# Side-chain requirements for a nanobody against prefoldin subunit beta

A helical protein surface poses an awkward chemical problem: its aliphatic side chains lie among amides, hydroxyls and charges, so a binder must cover the former without depriving the latter of hydrogen-bonding partners. The target here was such a surface, on prefoldin subunit beta from a Candidatus Aenigmatarchaeota archaeon. All structures and binding changes were computed, and none was checked by experiment.

Target sequence: MADESVEQEYLLLQQQLRNILIQKEALKLQIAEIDAALNELSRCEEENVYKLVGNVMIKKKKEEVEKELNEVKEDSQIRINSLESVEKDLIEKIKRIEEKLKSKVS

Starting nanobody: QVQLVESGGGLVQAGGSLRLSCAASGSIPNGFNYGWYRQAPGKQRDFLAVILDNSLPSYADSVKGRFTISRDNAKNTAYLQMNSLKVEDTAVYYCAADDVKGPLTSYWGQGTQVTVSS

This is the structural model for those sequences.
Amino acid sequence: MADESVEQEYLLLQQQLRNILIQKEALKLQIAEIDAALNELSRCEEENVYKLVGNVMIKKKKEEVEKELNEVKEDSQIRINSLESVEKDLIEKIKRIEEKLKSKVS
Amino acid sequence: QVQLVESGGGLVQAGGSLRLSCAASGSIPNGFNYGWYRQAPGKQRDFLAVILDNSLPSYADSVKGRFTISRDNAKNTAYLQMNSLKVEDTAVYYCAADDVKGPLTSYWGQGTQVTVSS
Repeated sequence: MADESVEQEYLLLQQQLRNILIQKEALKLQIAEIDAALNELSRCEEENVYKLVGNVMIKKKKEEVEKELNEVKEDSQIRINSLESVEKDLIEKIKRIEEKLKSKVS
Repeated sequence: QVQLVESGGGLVQAGGSLRLSCAASGSIPNGFNYGWYRQAPGKQRDFLAVILDNSLPSYADSVKGRFTISRDNAKNTAYLQMNSLKVEDTAVYYCAADDVKGPLTSYWGQGTQVTVSS
């Protein structure tokens, strides 16, 4: 009963850690893509650019698009900080369970 | 396709308690995590707590021991129990949610004001 519950928790925590790491990497890629777009926009002399929204290209002011991209980047960073906190807690819990499981085997 | 609505904010005296709710509606995915954030006037939005789809919580150091996140999957609702409130806890509180098993998509609520008076 107790041993079976500990083993189930261990497997669940490991799955959660993998999911958190995958999500964190996706957010980091998004930030990298935003940074590349902001760099290209900073070199653009046009007043207007086109933003793809669904299947439609919308003409927008360059400064407005830069503001929107910076807002998405800031939101993504907050999300990464949240995931890093969860990652830390998961690693600590997994380590404690690993010590319990190791002492039973040895 | 998921909407989040926060409730339970208001005015409370320092040392008091308040319980926030975040109701999710729409197409709720199976790998759905909730988070709570706050933004005080003139400051950046700060992370407070997150609760995973298996109800595993995690907290920012600044609120550990005072705040408790929980969820009721039957109601598609997350909660933030805030105890021992301080004036510096005054902020707009936001619920956020993530679908971790599908396309990466993040959702935010509109926010609810919490004001802690001395």

Numbering runs sequentially along each chain and follows no antibody scheme. Every mutation was made in the nanobody and compared with the working design, the best obtained up to that point. Initially, the nanobody's framework lay against target Ile78, Ser82 and Ser85, its CDR2 loop spanned target Leu12, Gln16 and Ser85 to Lys93, and CDR3 met target Gln23, Ala26, Leu27 and Arg79.

## 1. p.Leu56Val

CDR2 residue Leu56, which packed against target Leu90 and Lys93, was shortened to valine. The model indicated impaired binding, and the mutation was dropped. No reliable binding arrangement emerged; the shorter, β-branched side chain may have been unable to reach those residues.

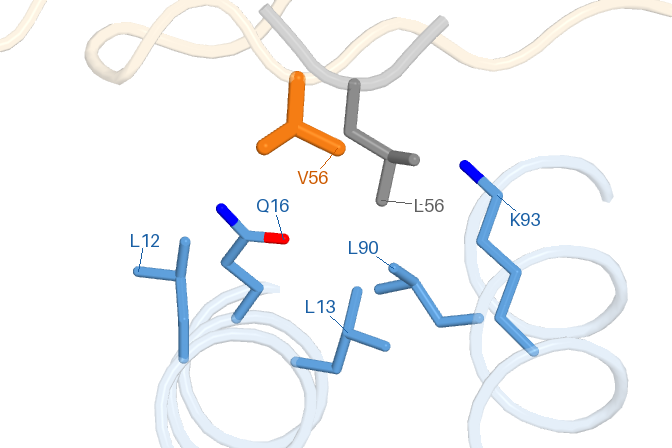
The p.Leu56Val site near target Leu12, Gln16, Leu90 and Lys93, with the old side chain gray, the new one orange and target residues blue, as in all close-ups. Here and below, any dashes link polar atoms that lie close in one sampled model; the text follows the consensus of the predictions, so the two can differ.

## 2. p.Asp98His

In CDR3, histidine replaced Asp98, which formed a salt bridge with target Arg79. Computationally, this variant bound far more favorably, and it became the working design. His98 packed against Arg79, while the backbone of binder Asp99 gained a hydrogen bond to it. Binder Ser58 also bonded to the target's Ser85 backbone, although Leu56 left target Lys93. Ring packing and a backbone bond apparently suited the arginine better than an ion pair competing with water.

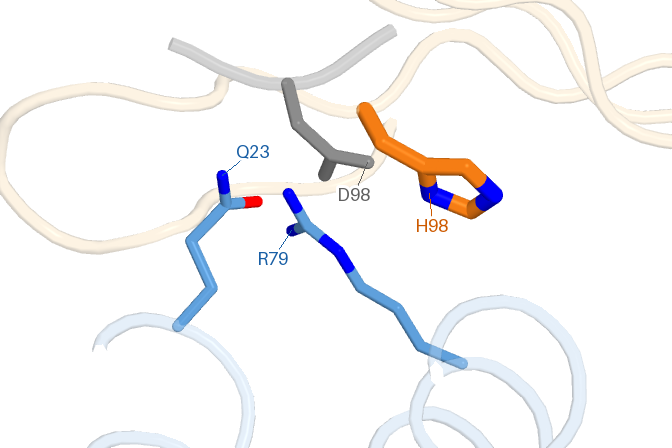
The p.Asp98His site with target Gln23 and Arg79.

## 3. p.Pro103Leu

Pro103 of CDR3, which only grazed target Gln30, was changed to leucine. Predicted binding was looser, so proline stayed. Leu103 found no lasting contact, and neighboring Leu104 lost its packing on target Arg79. The proline ring probably served to restrain the loop.

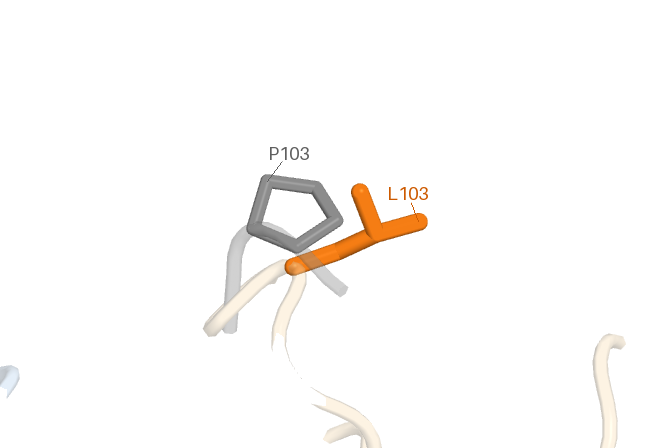
The p.Pro103Leu site, with no target residue near enough to be drawn.

## 4. p.Asp99Tyr and p.Pro103Thr

This trial altered two CDR3 residues: Asp99, whose backbone bonded to target Arg79, and Pro103, at the edge of target Gln30. With both mutations in place, predicted binding fell steeply, and they were discarded. The complex could not be modelled with confidence. Added bulk and the loss of proline may each have disturbed the loop, but their effects could not be separated.

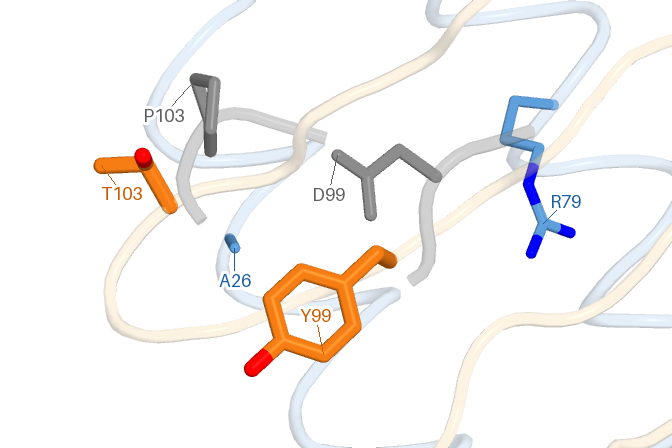
The p.Asp99Tyr and p.Pro103Thr sites with target Ala26 and Arg79.

## 5. p.Ser58Arg and p.Pro103Phe

Ser58 of CDR2 hydrogen-bonded to target Ser85 and Asp89 and packed against Val86. It became arginine, while Pro103, still brushing target Gln30, became phenylalanine. Following these mutations, the target was expected to be bound much worse, and neither was kept. The model gave no trustworthy placement, and this trial alone could not apportion the loss.

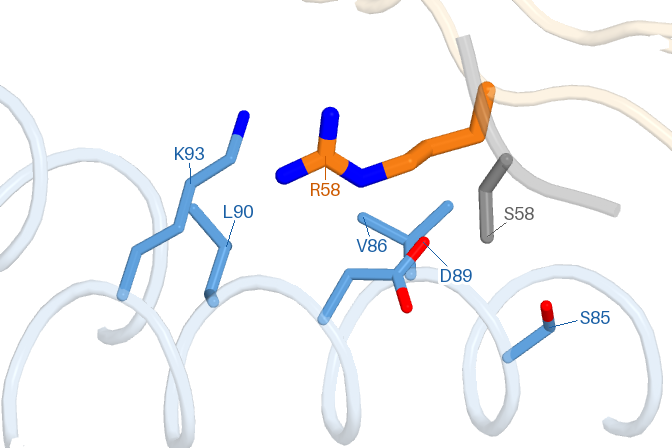
The p.Ser58Arg site with target Ser85, Val86, Asp89, Leu90 and Lys93.

## 6. p.Ser58Arg

Arginine was next introduced alone, replacing the serine that engaged target Ser85, Val86 and Asp89. The model reported severely impaired binding, and the working design stood. Again no dependable complex formed. Arginine thus sufficed for a loss like that in trial 5, probably because it was too long for a position so close to the helix.

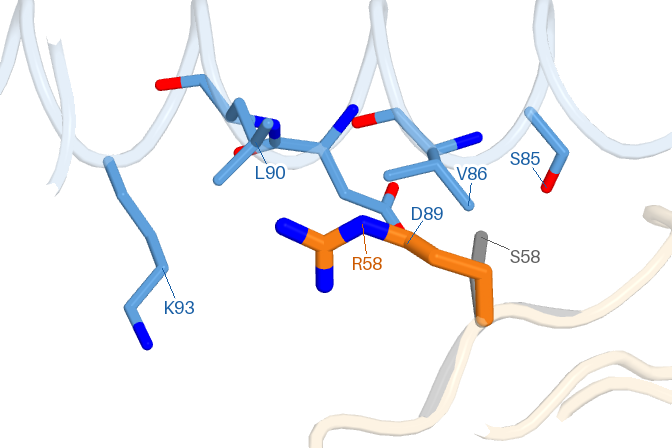
The p.Ser58Arg variant laid onto the earlier design's pose, with target Ser85, Val86, Asp89, Leu90 and Lys93.

## 7. p.Ser58His

The same serine, bonded to target Ser85 and Asp89, was exchanged for histidine. In the calculation, this binder compared unfavorably with the working design and was set aside. His58 packed on target Val86 and Leu90 but made none of serine's hydrogen bonds. Binder Trp108 gained contact with target Ile78, while Leu52 lost target Val86. The extra packing seemingly could not replace a compact hydroxyl.

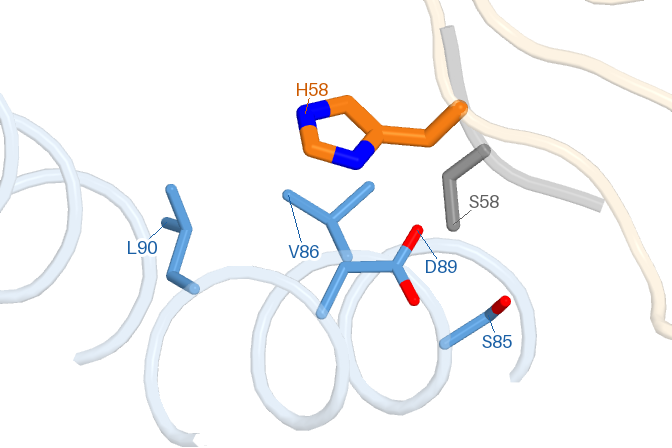
The p.Ser58His site with target Ser85, Val86, Asp89 and Leu90.

## 8. p.Asn54Ser

CDR2 residue Asn54, by now only in marginal contact with target Gln16, was changed to serine. The variant was predicted to bind about as tightly as the working design and was not adopted. Ser54 hydrogen-bonded to Gln16, but such a peripheral bond may have been worth little more than the bonds to water it replaced.

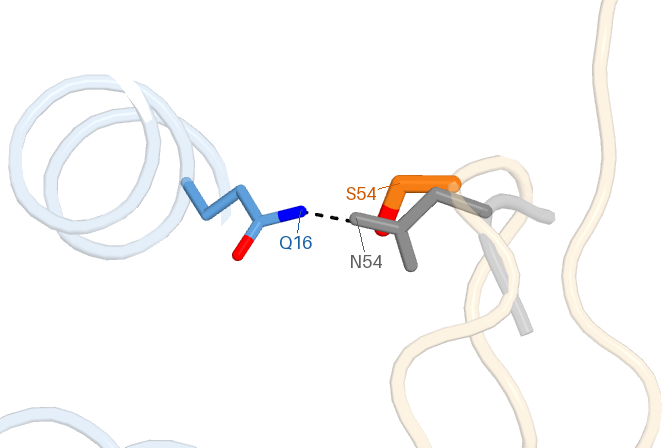
The p.Asn54Ser site with target Gln16.

## 9. p.Leu52Arg and p.Thr105Ser

Leu52 in CDR2 packed against target Ile20 and Val86, and Thr105 in CDR3 lightly touched target Arg79. With arginine and serine in their respective places, computed binding dropped sharply, and the pair was rejected. Arg52 merely skimmed target Gln16, Ile20, Val86 and Leu90, and binder Ser58 lost its bonds to target Ser85. Ser105 still grazed Arg79. A charge on an aliphatic patch was the likelier cause, although neither mutation was tested alone.

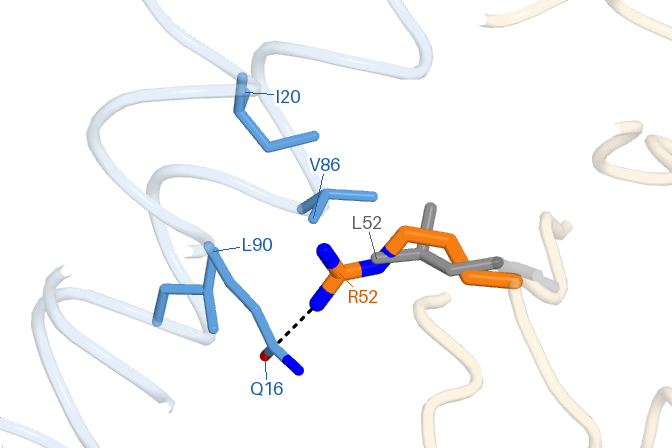
The p.Leu52Arg site with target Gln16, Ile20, Val86 and Leu90.

## 10. p.Tyr59Lys and p.Val100Tyr

The backbone of CDR2 residue Tyr59 bonded to target Ser85, and Val100 in CDR3 packed on target Gln23. After their replacement by lysine and tyrosine, the target was expected to be held far less well, so both originals were retained. Lys59 made no persistent contact, Tyr100 still packed on Gln23, and the nanobody shifted. Binder Asn33 and Ser55 gained bonds to target Gln23 and Gln16, respectively, but Arg45 left target Ile78 and Ser58 released target Ser85. Either mutation could have caused the displacement.

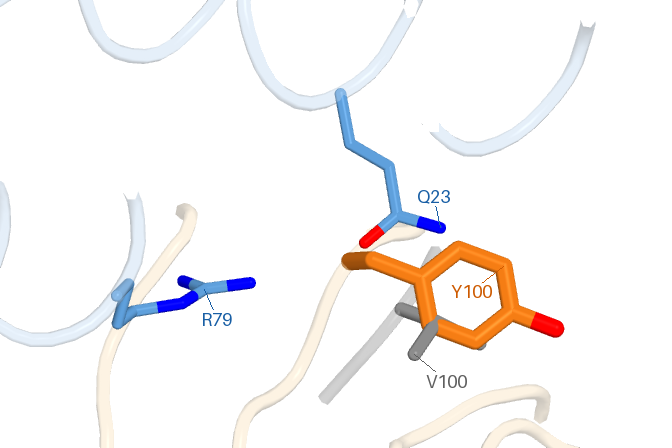
The p.Val100Tyr site with target Gln23 and Arg79.

## 11. p.Ser58Asn

Asparagine was tried in place of Ser58, the partner of target Ser85, Val86 and Asp89. The model returned impaired binding, and serine remained. Asn58 preserved the Ser85 and Val86 contacts but not the Asp89 bond. Elsewhere, binder Tyr37 bonded to target Ser82, while Leu104 lost target Ala26. Even a modestly larger polar group appeared to fit less well.

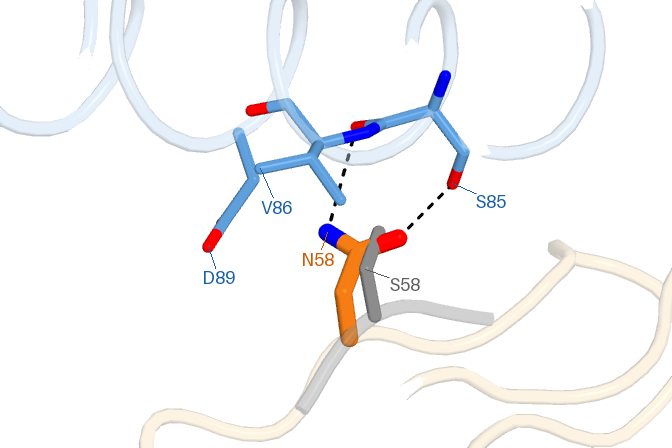
The p.Ser58Asn site with target Ser85, Val86 and Asp89.

## 12. p.Leu52Phe

Leu52, resting on target Ile20 and Val86, was enlarged to phenylalanine. Computationally, the variant bound more favorably, and it became the working design. Phe52 kept both contacts and added target Gln16. In the framework, Tyr37 packed on and bonded to target Ser82, and Phe47 reached target Val86. The ring probably filled the nonpolar patch more completely. Binder Ser58 and Tyr59 lost their bonds to target Ser85, which were therefore dispensable in this setting.

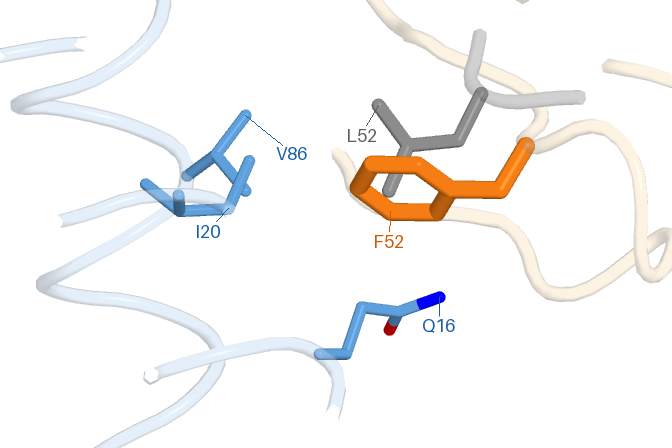
The p.Leu52Phe site with target Gln16, Ile20 and Val86.

## 13. p.Leu104Phe

Phenylalanine replaced CDR3 residue Leu104, which packed against target Ala26 and Leu27. Predicted affinity was essentially that of the working design, which was left unchanged. Phe104 kept those contacts and extended to target Gln23, suggesting that the surface accepted a ring but was already adequately covered by leucine.

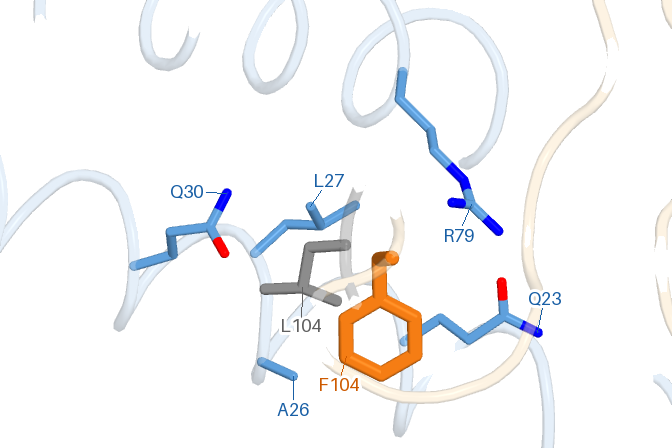
The p.Leu104Phe site with target Gln23, Ala26, Leu27, Gln30 and Arg79.

## 14. p.Val50Tyr

Val50 in CDR2, in only slight contact with target Val86, became tyrosine. With this mutation in place, modelled binding stayed level, and valine was retained. Tyr50 packed on target Leu83 and Val86, but framework Lys64 lost its packing on target Asp89. The gain and the loss may have cancelled.

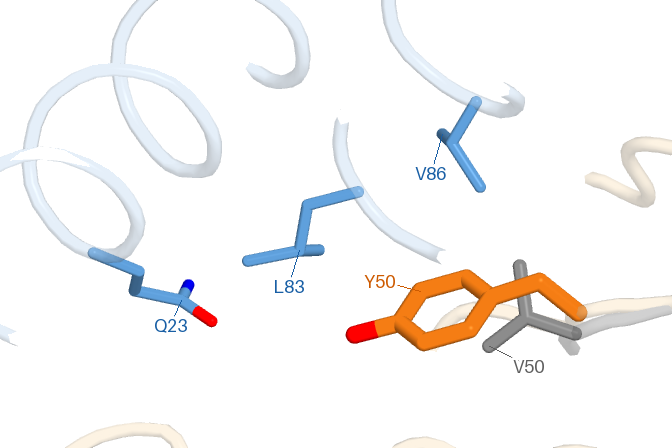
The p.Val50Tyr site with target Gln23, Leu83 and Val86.

## 15. p.Ser58Arg

Arginine was revisited in the Phe52 background, where Ser58 packed on target Val86 and bonded to Asp89. The target was predicted to be bound much worse, and the mutation was discarded. Arg58 formed a salt bridge with Asp89 and packed on target Val86 and Leu90. However, the backbones of binder Pro57 and Tyr59 lost their bonds to target Lys93 and Asp89, respectively. Its bulk probably pushed CDR2 off the helix, a cost that new bonds to target Arg79 and Asp75 did not repay.

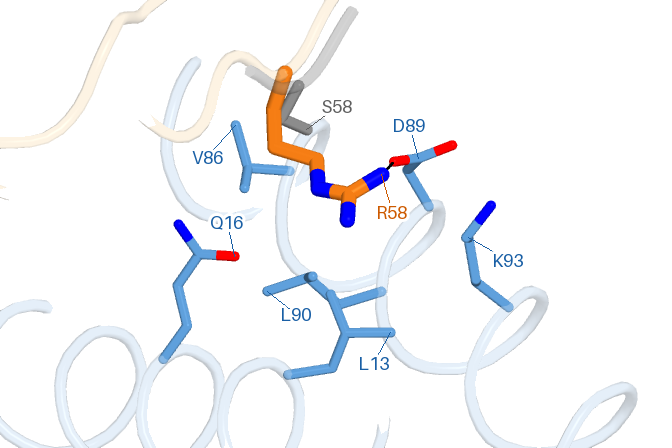
The p.Ser58Arg site with target Gln16, Val86, Asp89, Leu90 and Lys93.

## 16. p.Leu56His and p.Pro57Gln

Two adjacent CDR2 residues were changed: Leu56, now packed on target Gln16, and Pro57, whose backbone bonded to target Lys93. The model indicated weaker binding, and the pair was dropped. His56 packed on target Gln16, Leu90 and Lys93 and bonded to the lysine, while Gln57 kept the backbone bond. Binder Tyr59 and Lys64, however, lost contacts with target Asp89. That loss may have outweighed both the gains and the separation of binder Asp61 from like-charged target Glu92, but it could not be assigned to either mutation.

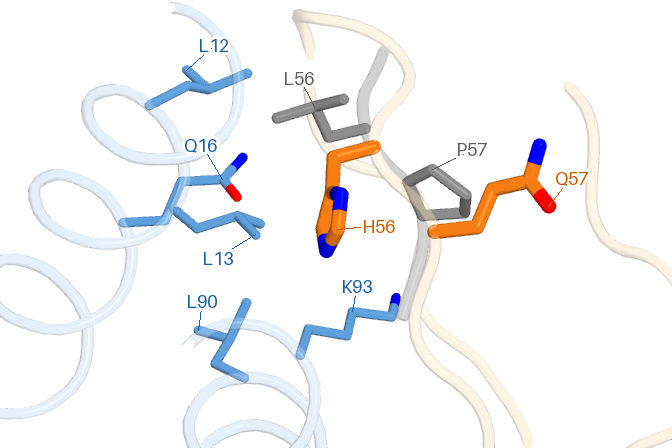
The p.Leu56His and p.Pro57Gln sites with target Gln16, Leu90 and Lys93.

## 17. p.Gly102Asn and p.Leu104Phe

In CDR3, Gly102 had no stable target contact, whereas Leu104 lay on target Ala26 and Leu27. Computationally, the binder carrying asparagine and phenylalanine at these positions bound more favorably, and it became the working design. Asn102 made no lasting contact either, but Phe104 added target Gln30, Pro103 packed on target Gln23 and Leu27, and the Val100 backbone bonded to Gln23. Since Phe104 alone had been neutral in trial 13, Asn102 presumably helped shape the loop, by itself or together with the ring.

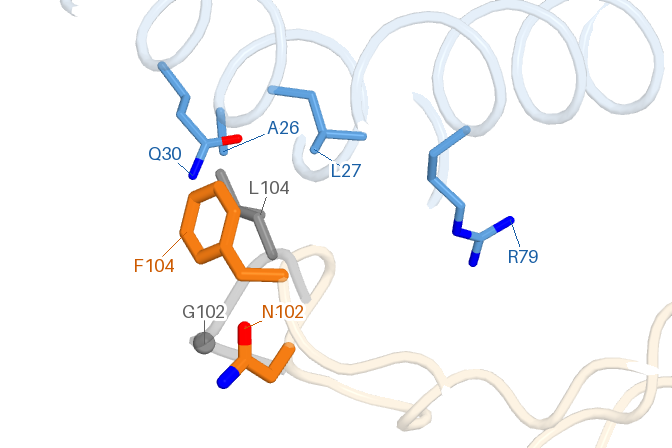
The p.Gly102Asn and p.Leu104Phe sites with target Ala26, Leu27, Gln30 and Arg79.

## 18. p.Phe52Leu and p.Phe104Val

Phe52 packed on target Gln16 and Ile20, and Phe104 on target Ala26, Leu27 and Gln30. With leucine and valine substituted, predicted binding was far looser, and both rings were kept. Leu52 scarcely reached its partners, Val104 lost Ala26, and the backbones of binder Pro57 and Tyr59 released target Lys93 and Asp89. Trial 12 suggested that position 52 contributed, but the share due to valine remained unknown.

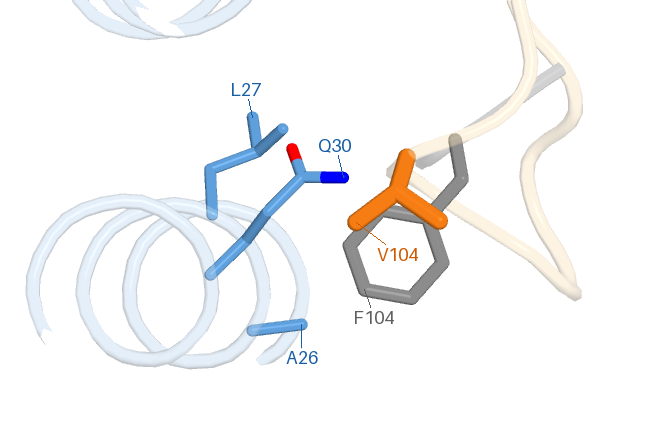
The p.Phe104Val site with target Ala26, Leu27 and Gln30.

## The final design and the requirements of the target

The best design carried p.Leu52Phe, p.Asp98His, p.Gly102Asn and p.Leu104Phe. It was predicted to bind far better than the starting nanobody, through a confidently modelled interface.

Final sequence: QVQLVESGGGLVQAGGSLRLSCAASGSIPNGFNYGWYRQAPGKQRDFLAVIFDNSLPSYADSVKGRFTISRDNAKNTAYLQMNSLKVEDTAVYYCAAHDVKNPFTSYWGQGTQVTVSS

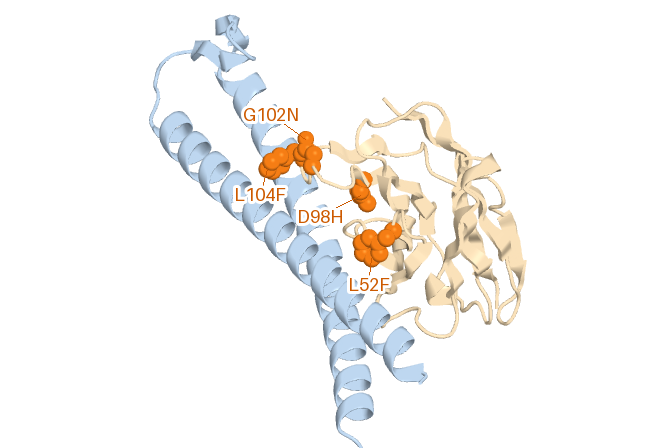
The final complex, with the target pale blue, the nanobody pale orange and side chains differing from the start shown as orange spheres.

The predictions favored histidine over aspartate at binder position 98, against target Arg79, and phenylalanine at 52, over target Gln16 and Ile20. At 58 they favored a small hydroxyl beside target Val86 and Asp89, leaving the flanking backbone within reach of Asp89 and Lys93. Leucine was preferred to valine at 56. In CDR3, they favored Asn102 and Pro103 alongside a large hydrophobic residue at 104, covering target Ala26, Leu27 and Gln30.

The framework completed the interface, although its residues were never varied: Tyr37 and Phe47 covered the target helix from Ile78 to Val86, Asp61 paired with target Lys88, and Lys64 with target Asp89 and Glu92. Positions 50 and 54 tolerated the alternatives tried without predicted gain. The predictions argued against enlarging Ser58, even to form a salt bridge, against replacing Pro103 and, less certainly, against a charge at 52 or shrinking both phenylalanines.